The target is a DUF4145 domain-containing protein from Streptomyces, possibly a single domain of it: MADSVPTAAVVTAWDVLERLCREAVLARGLGWQPADVASLGRALVACGLPTGSAAVLTRLRGLRDRAQHLSNGVTPGAARDVIDACLALAREIETLRGG

The starting design is an 81-residue minibinder: GEEEERAEIARLRREIAPLINEFHRKYLAEIDRNPPPGEEMRAEQRRAANRLRRLMLDELNDMSAAELRDLKREYEELLAA

Structure prediction before any mutation:
């Protein structure tokens, strides 16, 4: 399967975000159900993440999943939008670790 | 049939779009109440949120009826919380 550069960038941005989320939750001694982004989001809310931000996490996972399954991949513009959202949320997650 | 599925998809798109817009409005308000450090980061979060809204609305055009039903349920749950 030939992946496009924009699709690969989306997957990479999501993977970085998910890792930061897992690290934040684990630093607080909390757990989540593997492969269940909603449970990860709930754990993050317990860590102080706003519920709206946890909902964005779920939406970004869905967009990453769709990007991986599109036969023609995502457009560079759509990829940039997803990546920007991942980065913004990642910065928010990093403030939880600092706090 | 196929005609019923198309009607369901059209209905779901009409019902979900306002939910996306309401979630977006609440999310922007939340960013402003609890801003990240610095105006530059806050502006970035707001720009990213605005772009994500447009993308989510565009994605409705490519979703199956099953995906739309799931999406509607998720937004209704988020907005009810």
């Amino acid at each position: 399967m030939a992946d496009s550069v924009p699709t690969a960038a989306v997957v990479t941005a999501w993977d970085v975000l998910e890792r930061l989320c897992r690290e934040a939750v684990l630093a607080r001694g909390l757990g989540w159900q593997p492969a269940d982004v909603a449970s990860l989001g709930r754990a993050l809310v317990a860590c102080g993440l706003p519920t709206g931000s946890a909902a964005v996490l779920t939406r970004l996972r869905g967009l990453r999943d769709r990007a991986q399954h599109l036969s023609n991949g995502v457009t560079p513009g759509a990829a940039r939008d997803v990546i920007d959202a991942c980065l913004a949320l990642a910065r928010e997650i990093e403030t939880l670790r600092g706090g | 049939g196929e005609e019923e599925e198309r009607a369901e998809i059209a209905r779901l798109r009409r019902e979900i779009a306002p939910l996306i817009n309401e979630f977006h409005r609440k999310y922007l308000a939340e960013i402003d109440r609890n801003p990240p450090p610095g105006e530059e980061m806050r502006a970035e979060q707001r720009r990213a949120a605005n772009r994500l809204r447009r993308l989510m609305l565009d994605e409705l055009n490519d979703m199956s009826a099953a995906e739309l039903r799931d999406l509607k349920r998720e937004y209704e749950e988020l907005l009810a919380a």

The site is mostly helical. The target offers a nonpolar patch around A55, V56, L60 and L63, with charged residues nearby, including R59, R66, D81, D84 and R91. Binder helix 1 lies against target P50 to V56, helix 2 runs from target R91 to R66, and helix 3 meets target A55, R59 and R66. All structures and binding outcomes here are computed predictions, not measurements. Each trial makes one or two swaps in the best design so far, the current lead.

Trial 1. Computationally, the binder carrying E67D+L71F binds less well than the starting design. Binder E67 forms a salt bridge with target R66, and binder L71 grazes target R59. The variant cannot be placed reliably, and neither swap can be blamed alone.

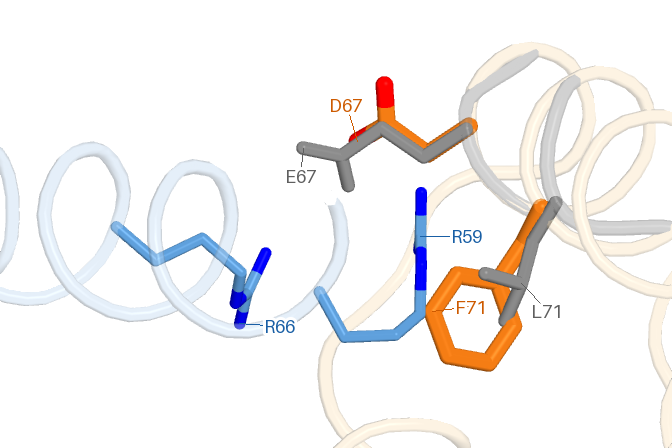
E67D+L71F, laid onto the earlier pose near target R59 and R66, with old side chains gray, new ones orange and target residues blue. Here and below, any dashes link polar atoms that lie close in one sampled model; the text goes by what most predictions agree on, which may be fewer bonds.

Trial 2. Here's the deal with P36R: it is predicted to bind far better. The loop proline has no lasting target contact, whereas arginine hydrogen-bonds to the backbone of target T95. Its reach plausibly adds an anchor, though removing proline may also relax the loop. Binder P37 leaves target T95, and binder E30 gains a bond to the backbone of target S53. P36R joins the current lead.

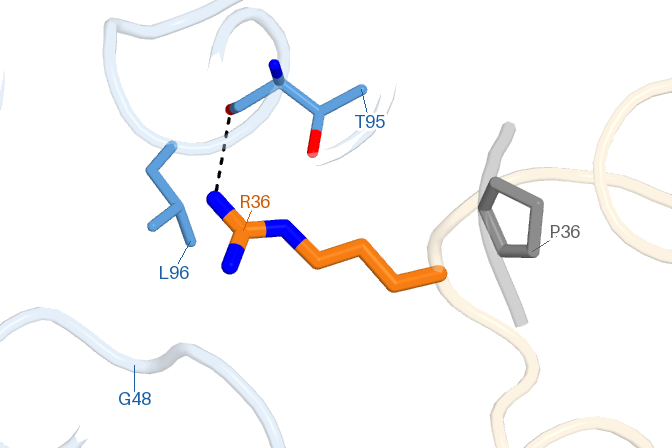
P36R near target G48, T95 and L96, with the old binder laid onto the new pose.

Trial 3. If L55K+L78M is made, the binder is expected to bind far worse. Binder K55 keeps leucine's contacts with target L63 and A78 and adds V82, while binder M78 keeps target A55 but loses R59. Putting a charge among nonpolar residues is a likely cost, although the two swaps are not separated.

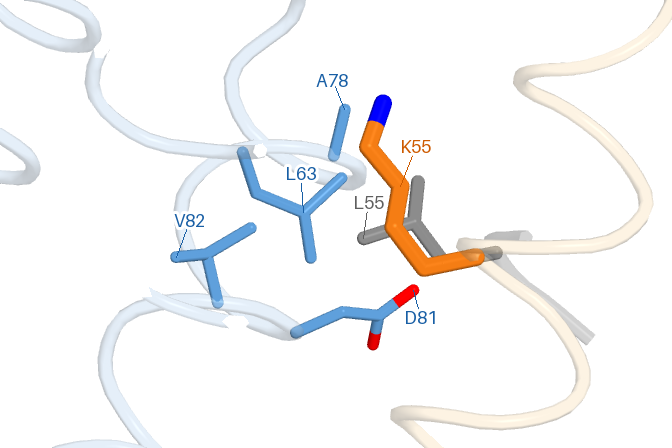
L55K beside target L63, A78, D81 and V82.

Trial 4. Two swaps are made: E30N+A48R. The predicted outcome is a large decline. Binder E30 hydrogen-bonds to the backbone of target T51, G52 and S53, and binder A48 sits against target A85. The variant has no dependable placement. Asparagine may be too short, arginine too bulky, or both.

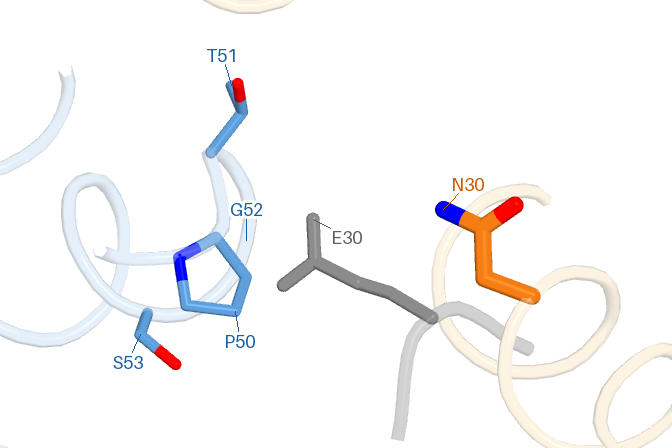
E30N beside target P50, T51, G52 and S53.

Trial 5. E44D probably improves binding, by the prediction. On binder helix 2, aspartate keeps the salt bridge to target R91 while giving up glutamate's packing against A88 and R91. A shorter side chain may hold the same charge pair with less loss of freedom, but the contacts alone do not explain the gain. E44D is carried forward.

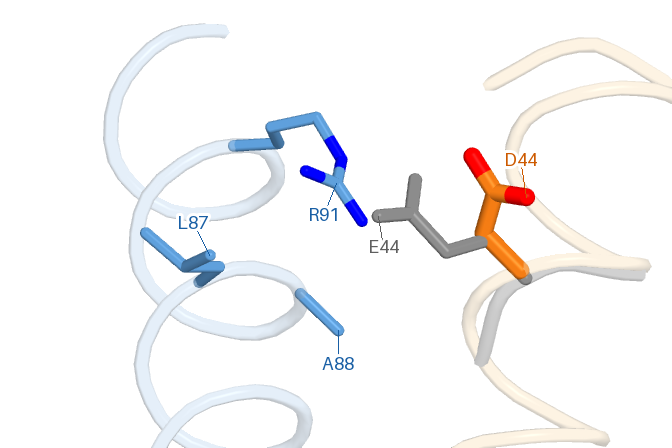
E44D beside target L87, A88 and R91.

Trial 6. Computationally, the binder carrying L55F compares very unfavorably with the current lead. Binder L55 fits among target L63, A78 and D81, and with phenylalanine no convincing complex emerges. The ring is nonpolar too, which suggests that size and shape also matter here.

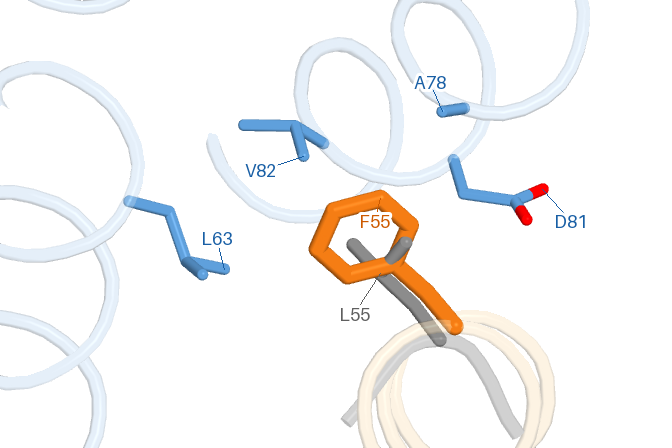
L55F beside target L63, A78, D81 and V82.

Trial 7. The story with E30M is that modelled binding is far worse. Binder E30 accepts backbone hydrogen bonds from target T51 to S53, at the start of a helix, where NH groups typically lack partners. Methionine is a poor acceptor, which may explain why the variant's position is uncertain.

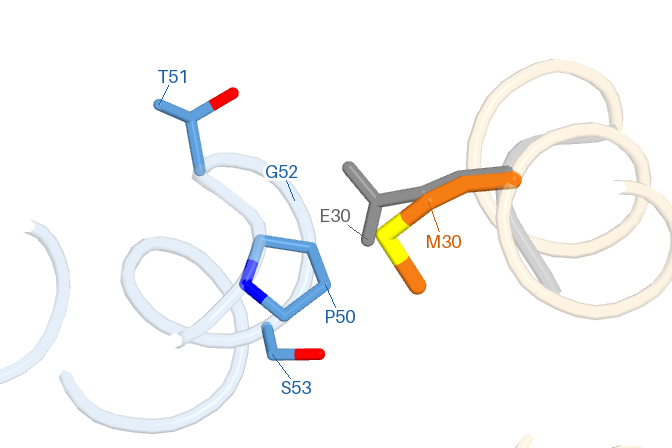
E30M beside target P50 to S53.

Trial 8. If L71A is made, the binder is predicted to bind worse. Alanine loses leucine's light touch on target R59, and binder M56 comes off target L63. Binder E59 and Y75 gain polar contacts with target R59, apparently without compensating. Leucine may help seat helix 3.

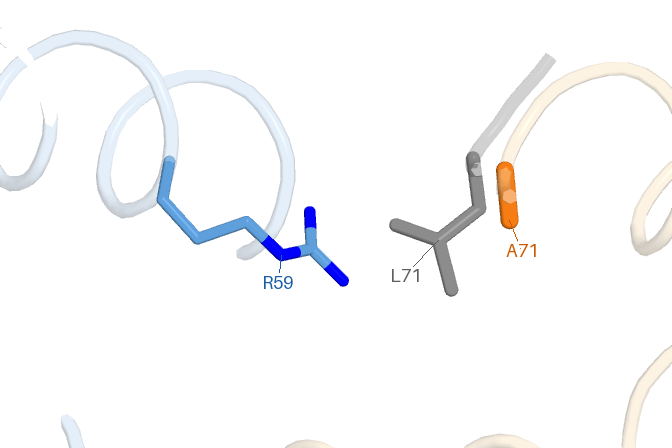
L71A beside target R59.

Trial 9. The swap is F23M, and the computed result is a steep decline. The ring of binder F23 rests on target A55 and V56, while the variant cannot be docked with confidence. A flexible methionine probably covers these small nonpolar residues less well than a broad, rigid ring.

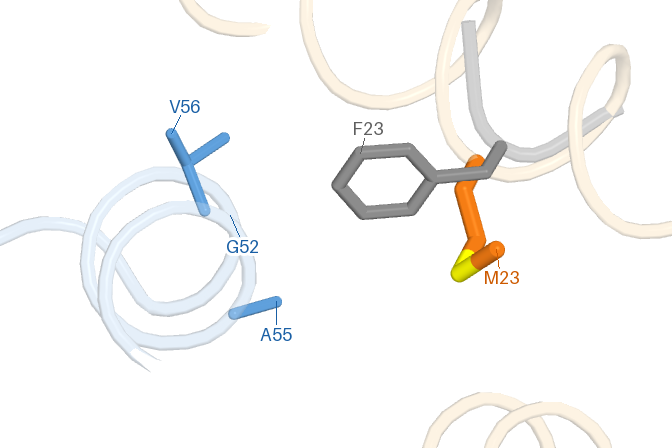
F23M, laid onto the earlier pose near target G52, A55 and V56.

Trial 10. R51M probably impairs binding severely, according to the prediction. Binder R51 forms salt bridges with target D81 and D84. Methionine keeps much of the length but none of the charge, and the complex becomes uncertain. This acidic pair seems to need a positive partner.

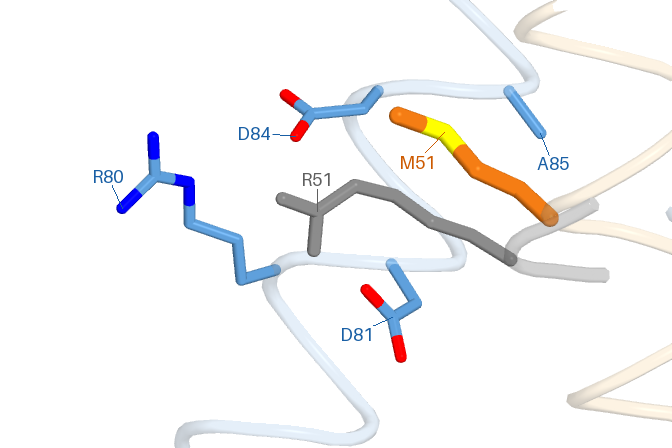
R51M beside target R80, D81, D84 and A85.

Trial 11. Computationally, the binder carrying D44N binds far less well than the current lead. The salt bridge to target R91 disappears, and asparagine only brushes A88 and R91. Since the two side chains are nearly the same size, charge is the likely difference.

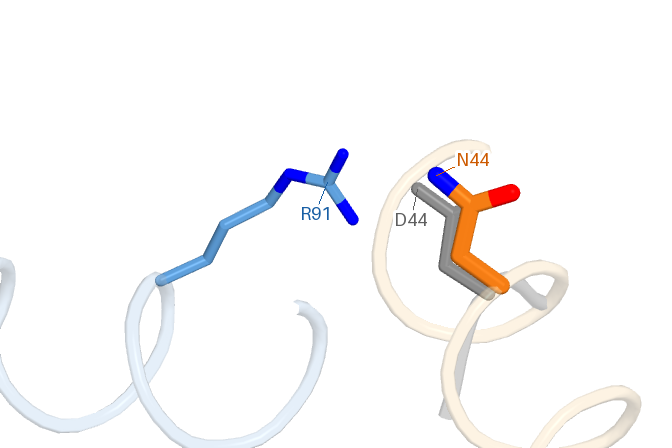
D44N beside target R91.

Trial 12. Here's how L52M fares: it is predicted to bind far worse. Binder L52 lightly touches target V56, L60 and L63. Methionine presses more closely on L60 and L63, while binder E30 loses its bond to the backbone of target S53. Closer local packing may shift the binder at a cost elsewhere.

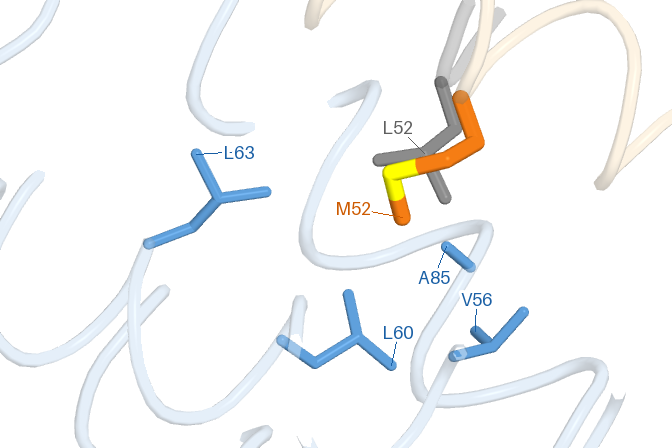
L52M beside target V56, L60, L63 and A85.

Trial 13. If Y27R is made, binding is expected to worsen. Arginine keeps tyrosine's contacts with target G52 and V56, and adds a hydrogen bond to S53 and a salt bridge to E92. Meanwhile, binder R51 comes close to the like-charged target R80. That repulsion, or the loss of the aromatic ring, may outweigh the new bonds.

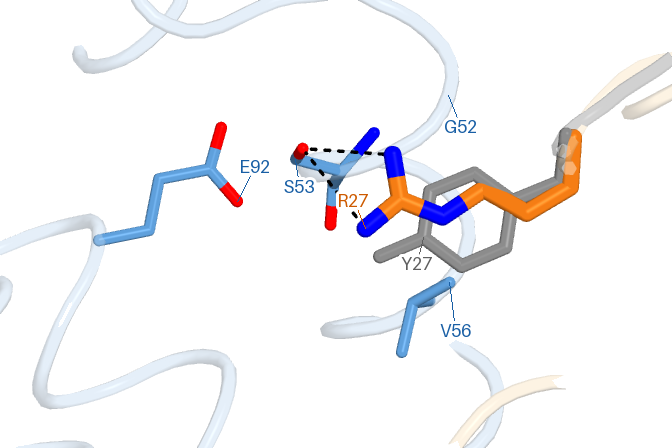
Y27R beside target G52, S53, V56 and E92.

Trial 14. One swap is made: E30H. The modelled outcome is a large decline. Glutamate bonds to the backbone of target T51 to S53, whereas histidine yields no trustworthy arrangement. Its ring probably cannot present an acceptor with the same reach and angle.

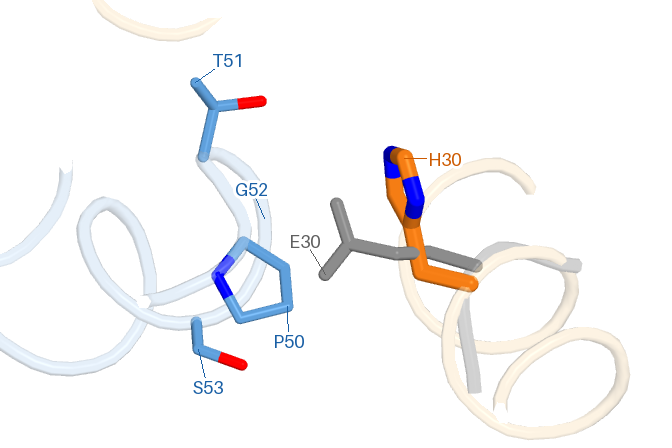
E30H beside target P50 to S53.

Trial 15. A48F probably weakens binding greatly, as modelled. Binder A48 just skims target D84, A85 and A88, and the variant finds no reliable fit. Light contact need not mean spare room: alanine may be what lets the helices approach closely. That would also fit the result for E30N+A48R.

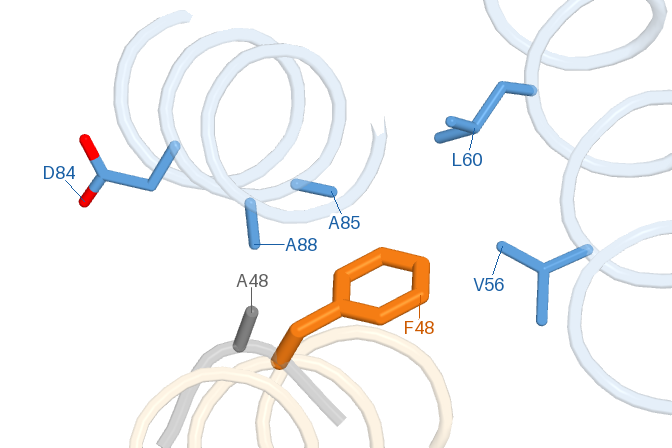
A48F beside target V56, L60, D84, A85 and A88.

Trial 16. Computationally, the binder carrying P37F+E74F binds better than the current lead. In the binder loop, F37 lies against target E92, where proline had no stable contact. On helix 3, F74 trades a salt bridge with target R59 for packing against A55, T58 and R59. Binder Q45 also moves its hydrogen bond from target E92 to the backbone of A88. Either ring may help by burying more surface, so the credit cannot be divided. Both swaps are carried forward.

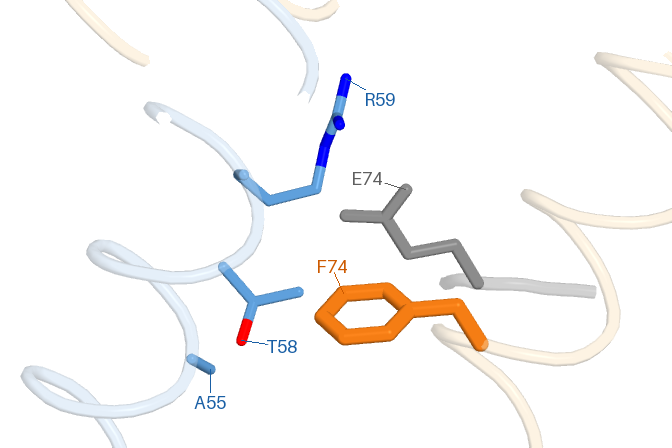
E74F beside target A55, T58 and R59.

Trial 17. The deal with E67Y is that predicted binding stays about the same. Tyrosine gives up the salt bridge to target R66 and only grazes R59. Binder E59 also loses its hold on target R66, while the backbone of binder N61 gains a hydrogen bond to it. This edge seems to tolerate rearrangement. The current lead keeps E67.

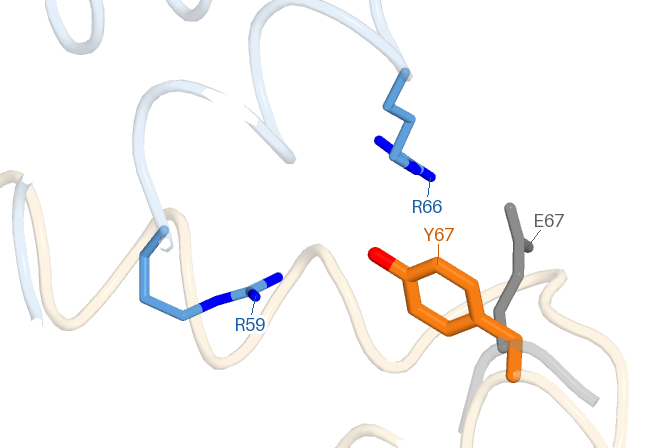
E67Y beside target R59 and R66.

Trial 18. If E30Q is made, the binder is expected to bind about equally well. Like glutamate, glutamine rests on target P50 and bonds to the backbone of G52, and it also hydrogen-bonds to S53. Set beside methionine, histidine and the paired asparagine swap, this suggests that reach and hydrogen bonding matter more here than charge. The current lead keeps E30.

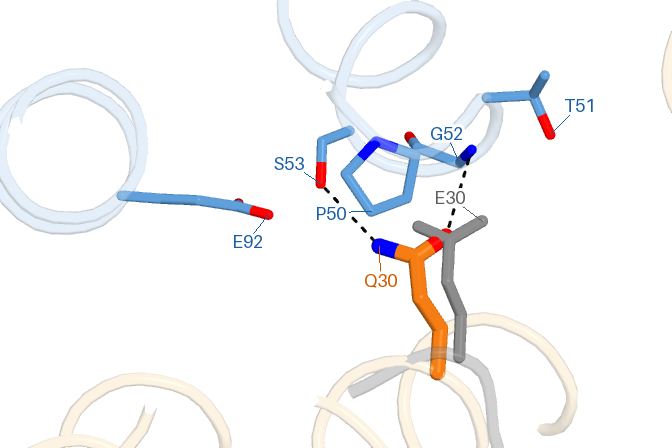
E30Q beside target P50 to S53 and E92.

The best design overall carries P36R+P37F+E44D+E74F, has a confidently modelled interface, and is predicted to bind far better than the start: GEEEERAEIARLRREIAPLINEFHRKYLAEIDRNPRFGEEMRADQRRAANRLRRLMLDELNDMSAAELRDLKRFYEELLAA

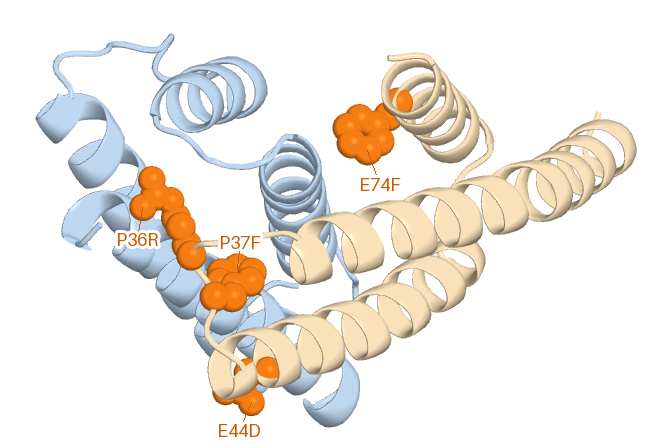
The whole final complex, with the target pale blue, the binder pale orange and side chains that differ from the start as orange spheres.

The predictions favor a closely fitted nonpolar center: aromatic rings at binder 23 and 27 over target G52 and V56, leucines at binder 52 and 55, a small residue at 48, and a supporting leucine at 71.

Around that center, they favor specific polar partners. Binder 30 does best as glutamate or glutamine, reaching the backbone near target G52. Binder 44 suits an acid, preferably aspartate, opposite target R91. Arginine at binder 51 pairs with target D81 and D84, and arginine at binder 36 reaches the backbone of target T95. Phenylalanines at binder 37 and 74 are favored as a pair, while the salt bridge from 67 appears dispensable.

The predictions argue against bulk at binder 48, a ring or probably a charge at 55, neutral residues at 44 and 51, and methionine as a stand-in at 23, 30 or 52.